# A nanobody against a helical face of a STAS domain

A protein surface built mostly from helices poses a problem of fit: a partner must follow its ridges and hollows while accommodating polar groups scattered among nonpolar ones. The site considered here, on a STAS domain-containing protein from Streptomyces, mixes leucine, methionine, proline and valine with hydroxyl groups and charged side chains.

Target sequence: MTAHPPGDGLTVTTPDRRTAHLHLSGELDHTTAEELLAAALQQIAAQPHLRDLHLDCAHVRACDPMGLSLLLALHRRTSAAGIHLHLDARPPAMDRLLTVTGTLTHLTSPPGEQGTVPAG

Starting nanobody (VHH): QVQLQESGGGLVQAGGSLRLSCAASGIISGILGMAWYRQTPGKQRERIAIIFLLGDTFYVDSVKGRFTISRDDAKNTMYLQMNSLIPEDTAVYYCNLLRLKYGELSEFWGRGTQVTVSS

Co-folded model of the target and the binder:
Amino acid sequence: MTAHPPGDGLTVTTPDRRTAHLHLSGELDHTTAEELLAAALQQIAAQPHLRDLHLDCAHVRACDPMGLSLLLALHRRTSAAGIHLHLDARPPAMDRLLTVTGTLTHLTSPPGEQGTVPAG
Amino acid sequence: QVQLQESGGGLVQAGGSLRLSCAASGIISGILGMAWYRQTPGKQRERIAIIFLLGDTFYVDSVKGRFTISRDDAKNTMYLQMNSLIPEDTAVYYCNLLRLKYGELSEFWGRGTQVTVSS
Repeated sequence: MTAHPPGDGLTVTTPDRRTAHLHLSGELDHTTAEELLAAALQQIAAQPHLRDLHLDCAHVRACDPMGLSLLLALHRRTSAAGIHLHLDARPPAMDRLLTVTGTLTHLTSPPGEQGTVPAG
Repeated sequence: QVQLQESGGGLVQAGGSLRLSCAASGIISGILGMAWYRQTPGKQRERIAIIFLLGDTFYVDSVKGRFTISRDDAKNTMYLQMNSLIPEDTAVYYCNLLRLKYGELSEFWGRGTQVTVSS
């Protein structure tokens, strides 16, 4: 189990070899989302039995366009690796963003499901 | 003020192809993504394709494999390549831009371009 202080608002814990938790806070913008992606990819590489990657979103204050795009990129990488991405405890503003953009179901789907563009 | 202008619509025979363009102007920041919608008379507009800032794309099933959305950032222009067209694709096609700034989502719309697919 490891934890380290990230730049703005990212903490990583690994409760077992099948699970990693990334705890987010603050802004999910171009800088912090790249740190998130890098940390997540490190966990994927370091844990060959990883099955579940949890992003704890309870303290995310805002998500900008690059932040959303990097979450989509993360979902691509976890799906390719057979890992289920979980967006836990999403604040209402984050739910609204993901719903309006039609990305919520895609970003919360298990590996092997293909996302579709919702009828708008 | 953001403005979107579609072009490339027209009449095409079934099995044919068209490429729609959407030029965006007046945009300063906060672009979340761009999308194509279509509408037939008496029905609600349907989002058929969307492209996000880093290039992720999504399609409705009825166009998947036949239509391709793309973007040229240097020209602030989005495209929809439409192949293997069928009469059911006949509609007014609208360009849409999603903007997120200061926590507020905004949508901007073009005026639409008619696509007619004859059998």

All structures and effects on binding are computed, and none is measured. Residues are numbered sequentially along each chain, without an antibody numbering scheme.

At the start, the binder's CDR1 lies against target P65 and L68, CDR2 follows the helix from P65 to R76, and CDR3 reaches L97 and V100. Each trial modifies the baseline, meaning the best design so far.

## CDR1 and CDR2 along the P65 helix

Trial 1 makes the swap L54S in CDR2, where the leucine rests against target M66, S69 and L70. Computed binding goes down sharply, and the variant has no reliable placement on the target. Serine is probably too small and polar to cover the methionine and leucine there.

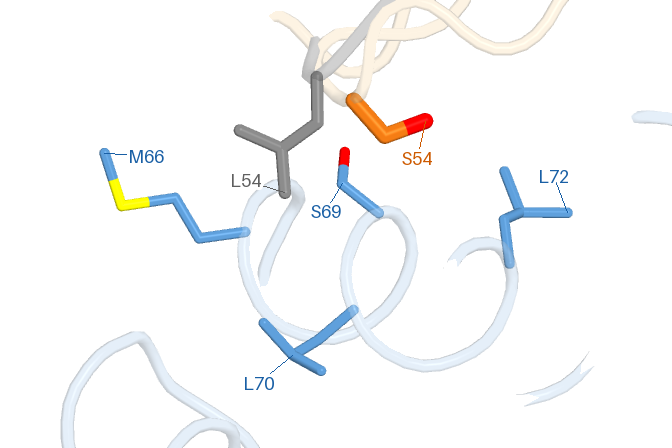
L54S beside target M66, S69, L70 and L72, with the old side chain in gray, the new one in orange and target residues in blue. Throughout, dashed lines are the polar contacts of just the one model drawn; the text goes by what most predictions agree on, which may be fewer bonds.

In CDR1, binder L32 sits among target P65, L68 and T101. Trial 2 tries L32W, and predicted affinity decreases greatly. The modelled complex is too uncertain to give contacts, but a rigid indole may be more than this space can hold.

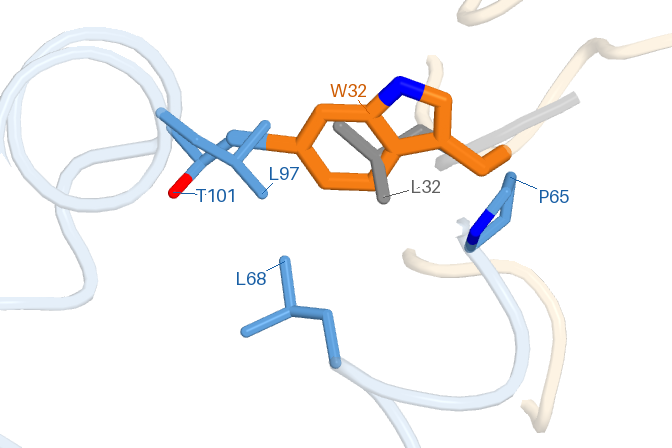
L32W with target P65, L68, L97 and T101.

Trial 3 replaces the same leucine with a small polar residue, L32S. Predicted binding is reduced, though less severely, and again no dependable arrangement emerges. Serine should cause no crowding, but it probably gives up useful nonpolar contact.

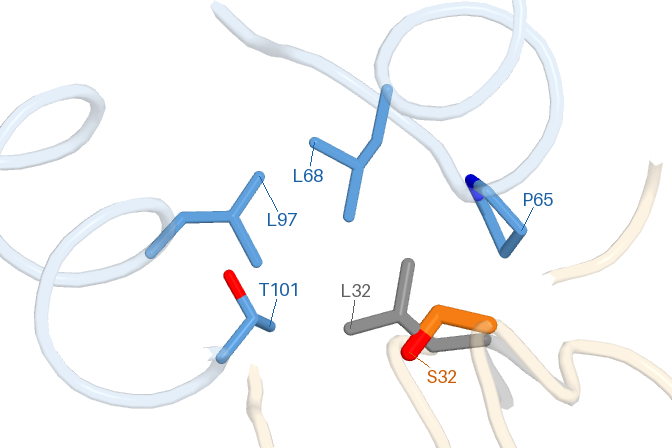
L32S with target P65, L68, L97 and T101.

Trial 4, L32Y/L54Y, exchanges both binder leucines, one facing target P65 and L68 and the other M66 and L70. The variant underperforms in silico by a wide margin, and its position on the target is unresolved. The rings may be too bulky, although neither swap can be blamed individually.

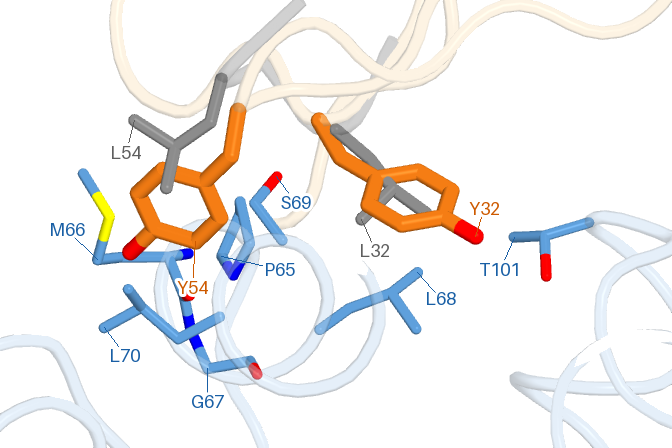
L32Y/L54Y laid onto the earlier design's pose, with target residues including P65, M66, L68 and L70.

Trial 5 introduces L32M at the contact with target P65, L68 and T101. Predicted affinity increases, and this design becomes the baseline. Binder M32 keeps P65 and L68 and trades T101 for L97. Methionine is nonpolar like leucine but unbranched and more flexible, which may let it thread toward the second helix without crowding the first.

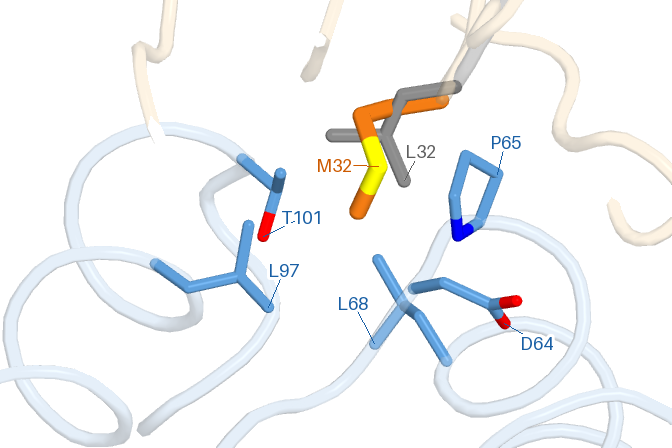
L32M among target D64, P65, L68, L97 and T101.

Trial 6, M32Q, offers target P65, L68 and L97 a side chain of similar length that ends in an amide. Computed binding goes down steeply, leaving no trustworthy picture of the complex. Reach alone seems insufficient, probably because burying an amide among hydrocarbon groups costs it its hydrogen bonds to water.

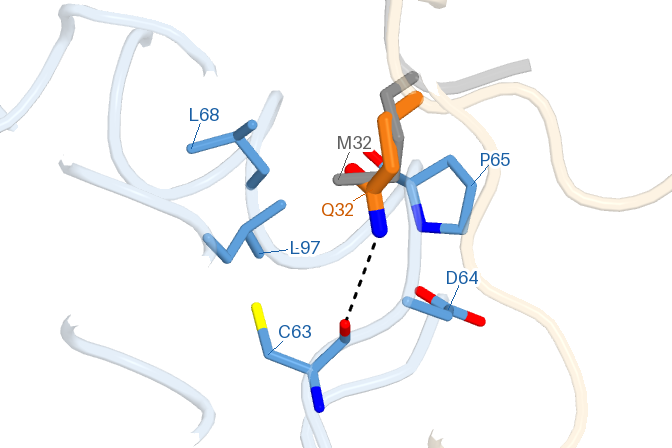
M32Q near target C63, D64, P65, L68 and L97.

## The margins of CDR1 and CDR2

Trial 7 combines two CDR1 swaps, I31A/M34L. Binder I31 only grazes target P65, and M34 has no lasting contact with the target. Predicted binding is greatly improved, and both swaps join M32 in the baseline. The contacts do not explain the gain, since A31 still only brushes P65 and L34 stays out of the interface. An effect on loop shape is possible, but this trial cannot divide the credit.

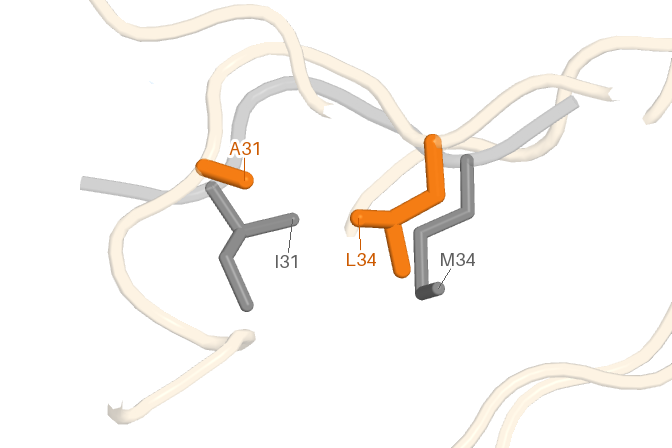
I31A/M34L, with no target residue close enough to be drawn.

Binder I50 in CDR2 makes glancing contact with target T101. With I50T, trial 8 underperforms in silico. Threonine holds no consistent contact with the target, so the larger isoleucine may supply a little nonpolar cover or support neighbouring binder side chains.

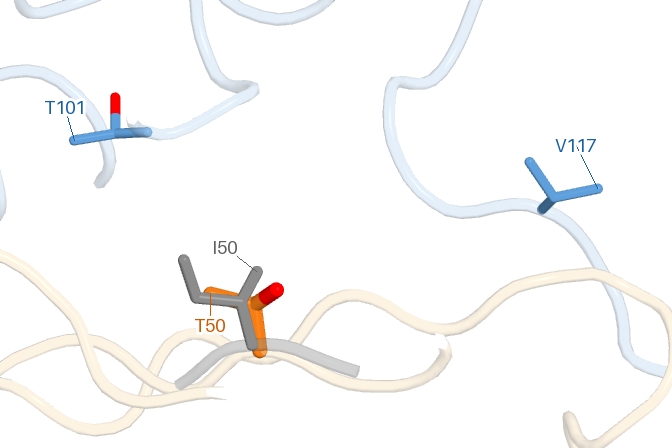
I50T with target T101 and V117.

## The CDR2 aromatics and the CDR3 flank

Trial 9 is L54S/F58W. In the current baseline, binder L54 meets target M66, S69 and L70 and has a backbone hydrogen bond to S69, while F58 lies against target L72, H106 and V117. Predicted affinity decreases sharply, and no well-defined complex results. L54S was very costly alone in trial 1, so the effect of the tryptophan remains unknown.

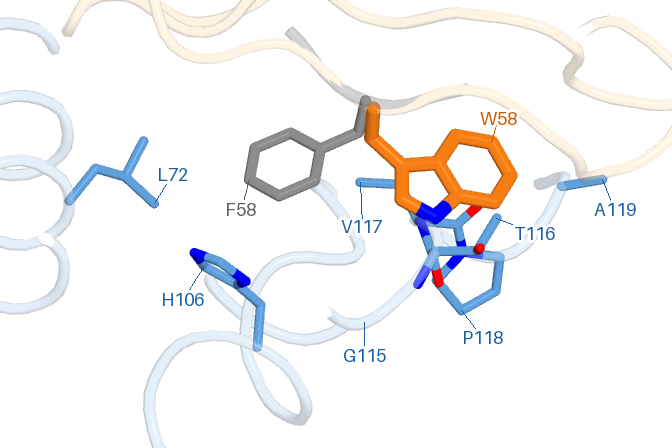
F58W in the variant laid onto the earlier design's pose, with target residues including L72, H106 and V117.

Trial 10 alters CDR3 with L100I/L105M. Binder L100 now just skims target C63, whereas L105 leans on target R96, L97 and V100. Predicted binding is essentially unchanged, and the baseline keeps its leucines. Binder I100 picks up target L97, while M105 retains only V100, so gains and losses may cancel.

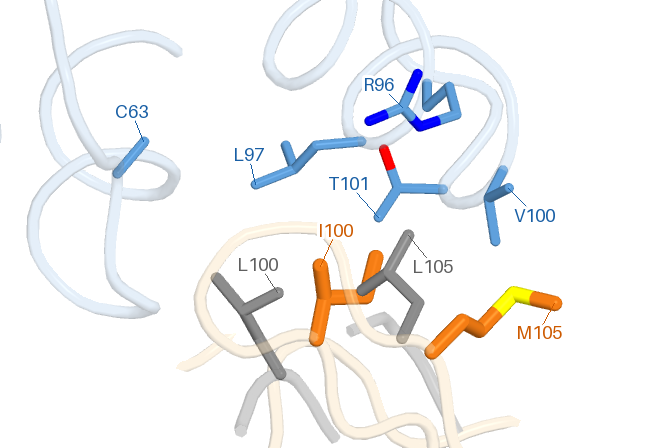
L100I/L105M with target C63, R96, L97, V100 and T101.

Binder F52 nestles among target L68, L72, T101 and T103. Trial 11 enlarges its ring with F52W, and computed binding goes down heavily. The variant cannot be placed with any certainty. A hollow that suits a phenyl ring probably has no room for an indole.

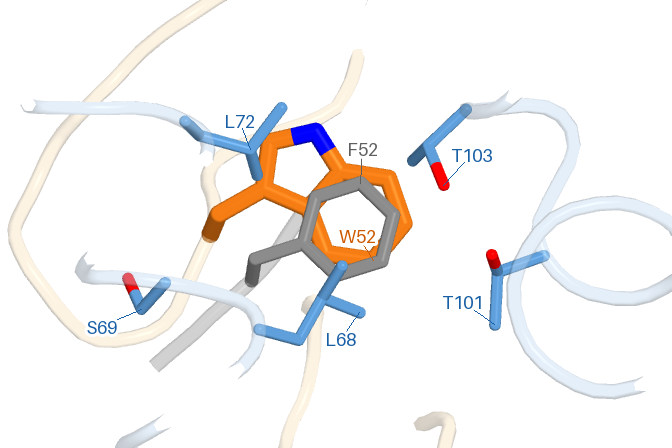
F52W among target L68, S69, L72, T101 and T103.

Trial 12, F58T, removes the ring that spans target L72, H106 and V117. Predicted binding is strongly reduced. Threonine reaches only V117, which suggests that covering L72 and H106 is an important part of the phenylalanine's role.

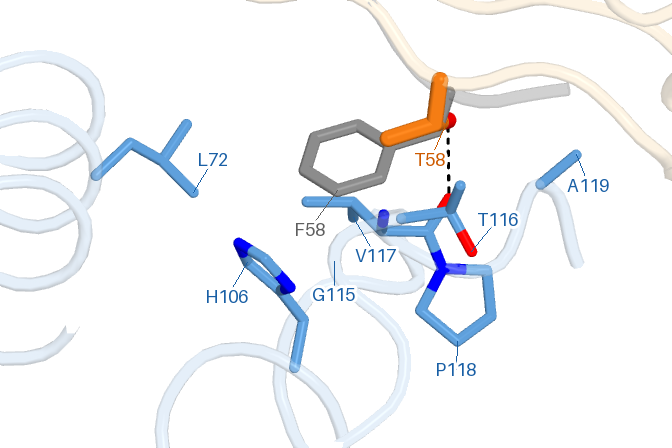
F58T with target L72, H106 and the stretch from G115 to A119.

The neighbouring binder residue, Y59, has only a faint contact with target V117. Trial 13 makes it a charged residue, Y59R. Predicted affinity stays about level, and the swap is not kept. Arginine finds no regular partner on the target, although binder F58 gains contact with target T103. Position 59 appears to be peripheral.

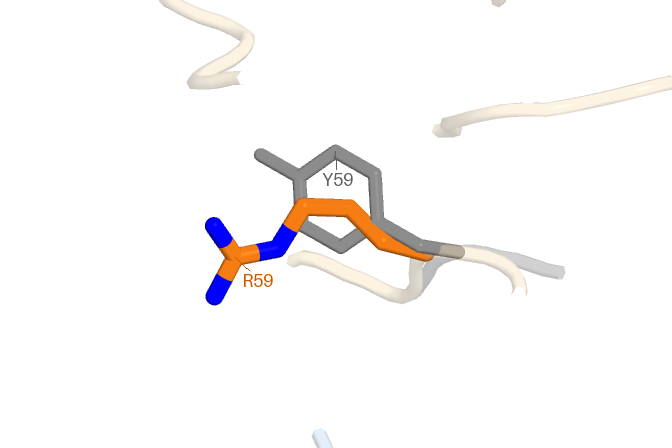
Y59R, with no target residue near enough to be shown.

## Around P65 and the V117 edge

Trial 14, A31I, restores isoleucine where alanine lightly touches target P65, leaving binder L34 in place. Computed binding goes down markedly. I31 also only grazes P65, and binder L100 even gains contacts with target D64 and P65, so lost contact is not the explanation. This single swap shows that A31 matters to the prediction, perhaps because a small residue lets CDR1 settle more favorably. The contribution of L34 remains unsettled.

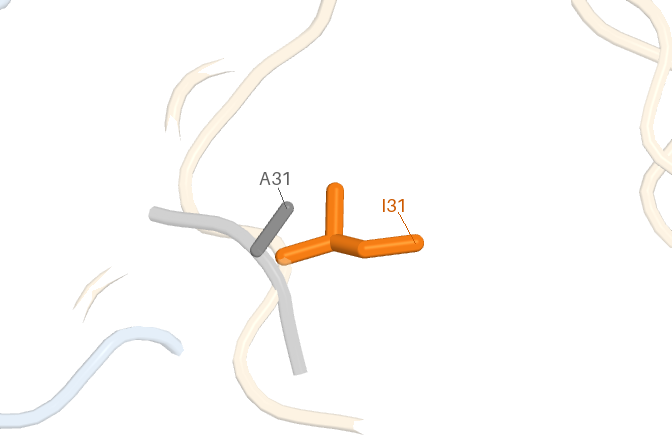
A31I, with no target residue close enough to appear.

Binder M32 now contacts target D64, P65, L68 and L97. Trial 15 returns it to leucine, M32L, and predicted affinity decreases greatly. Leucine touches P65, L68, L97 and T101 but misses D64, and binder L105 loses its contact with target L97. As in trial 5, shape seems to matter: the branched side chain may seat less well and disturb the adjacent CDR3 packing.

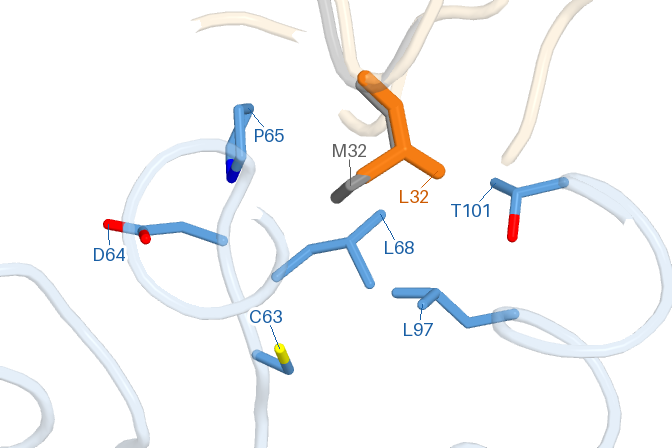
M32L among target C63, D64, P65, L68, L97 and T101.

Trial 16, Y59N, puts a small amide in place of the ring that brushes target V117. Predicted binding is about unchanged, and the baseline stands. Asparagine makes only marginal contact with target T116 and V117. Together with Y59R, this suggests that the interface asks little of this side chain.

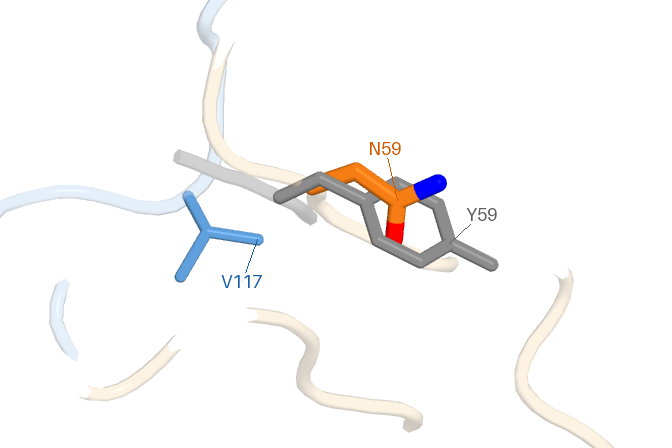
Y59N beside target V117.

Trial 17, M32A, cuts the side chain facing target D64, P65, L68 and L97 back to a methyl group. The variant underperforms in silico, though by less than M32L. Alanine only skims target P65, L68, L97 and T101, while binder L100 gains contacts with D64 and L97. CDR3 may partly compensate for a gap here, which could make a small residue less costly than an ill-fitting larger one.

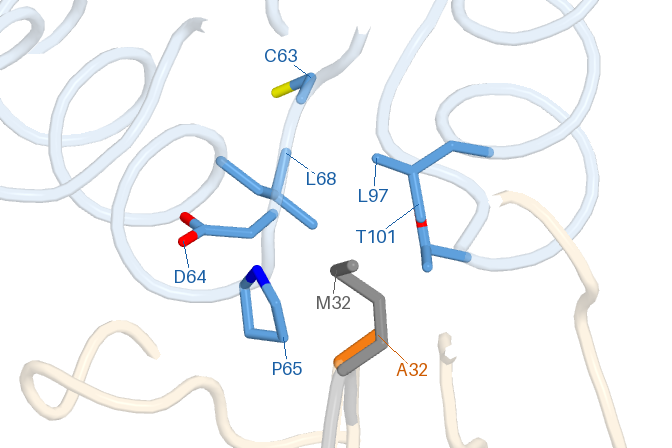
M32A among target C63, D64, P65, L68, L97 and T101.

## The interface as a whole

The best design is the one from trial 7, which carries I31A/L32M/M34L. It far outperforms the starting nanobody in silico, and its interface is predicted with confidence.

Final sequence: QVQLQESGGGLVQAGGSLRLSCAASGIISGAMGLAWYRQTPGKQRERIAIIFLLGDTFYVDSVKGRFTISRDDAKNTMYLQMNSLIPEDTAVYYCNLLRLKYGELSEFWGRGTQVTVSS

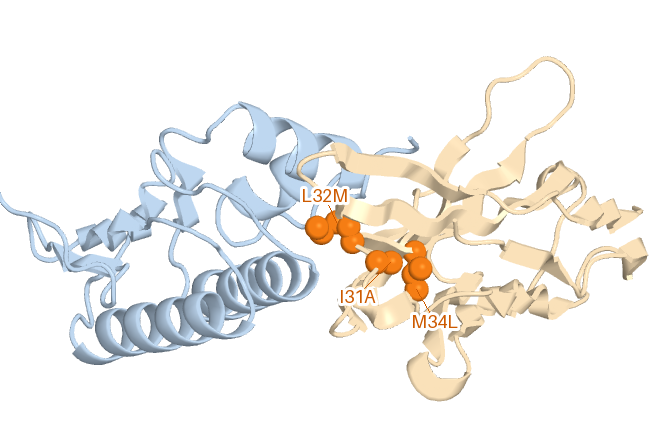
The final complex, with the target in pale blue, the binder in pale orange and the side chains that differ from the start as orange spheres.

The predictions favor a closely fitted nonpolar surface. In CDR2, this means phenylalanine at 52 against target L68 and L72, leucine at 54 over M66 and L70, and phenylalanine at 58 across L72 and H106. In CDR1, they favor a flexible methionine at 32, reaching from target P65 to L97, beside a small alanine at 31.

Other modelled contacts are not tested by any swap. Binder R47 hydrogen-bonds to the backbone of target V100 and T101, binder D56 forms a salt bridge with target R76, and binder L53 and L98 cover target M66 and V100, respectively. Binder position 59 tolerates the polar replacements tried, and CDR3 accepts a paired conservative change at 100 and 105.

The predictions argue against tryptophan at binder positions 32 and 52, polar residues at 32, and small hydroxyl-bearing replacements at 50, 54 and 58. Even among nonpolar residues, size and shape count: isoleucine at 31 and leucine or alanine at 32 all lower computed binding.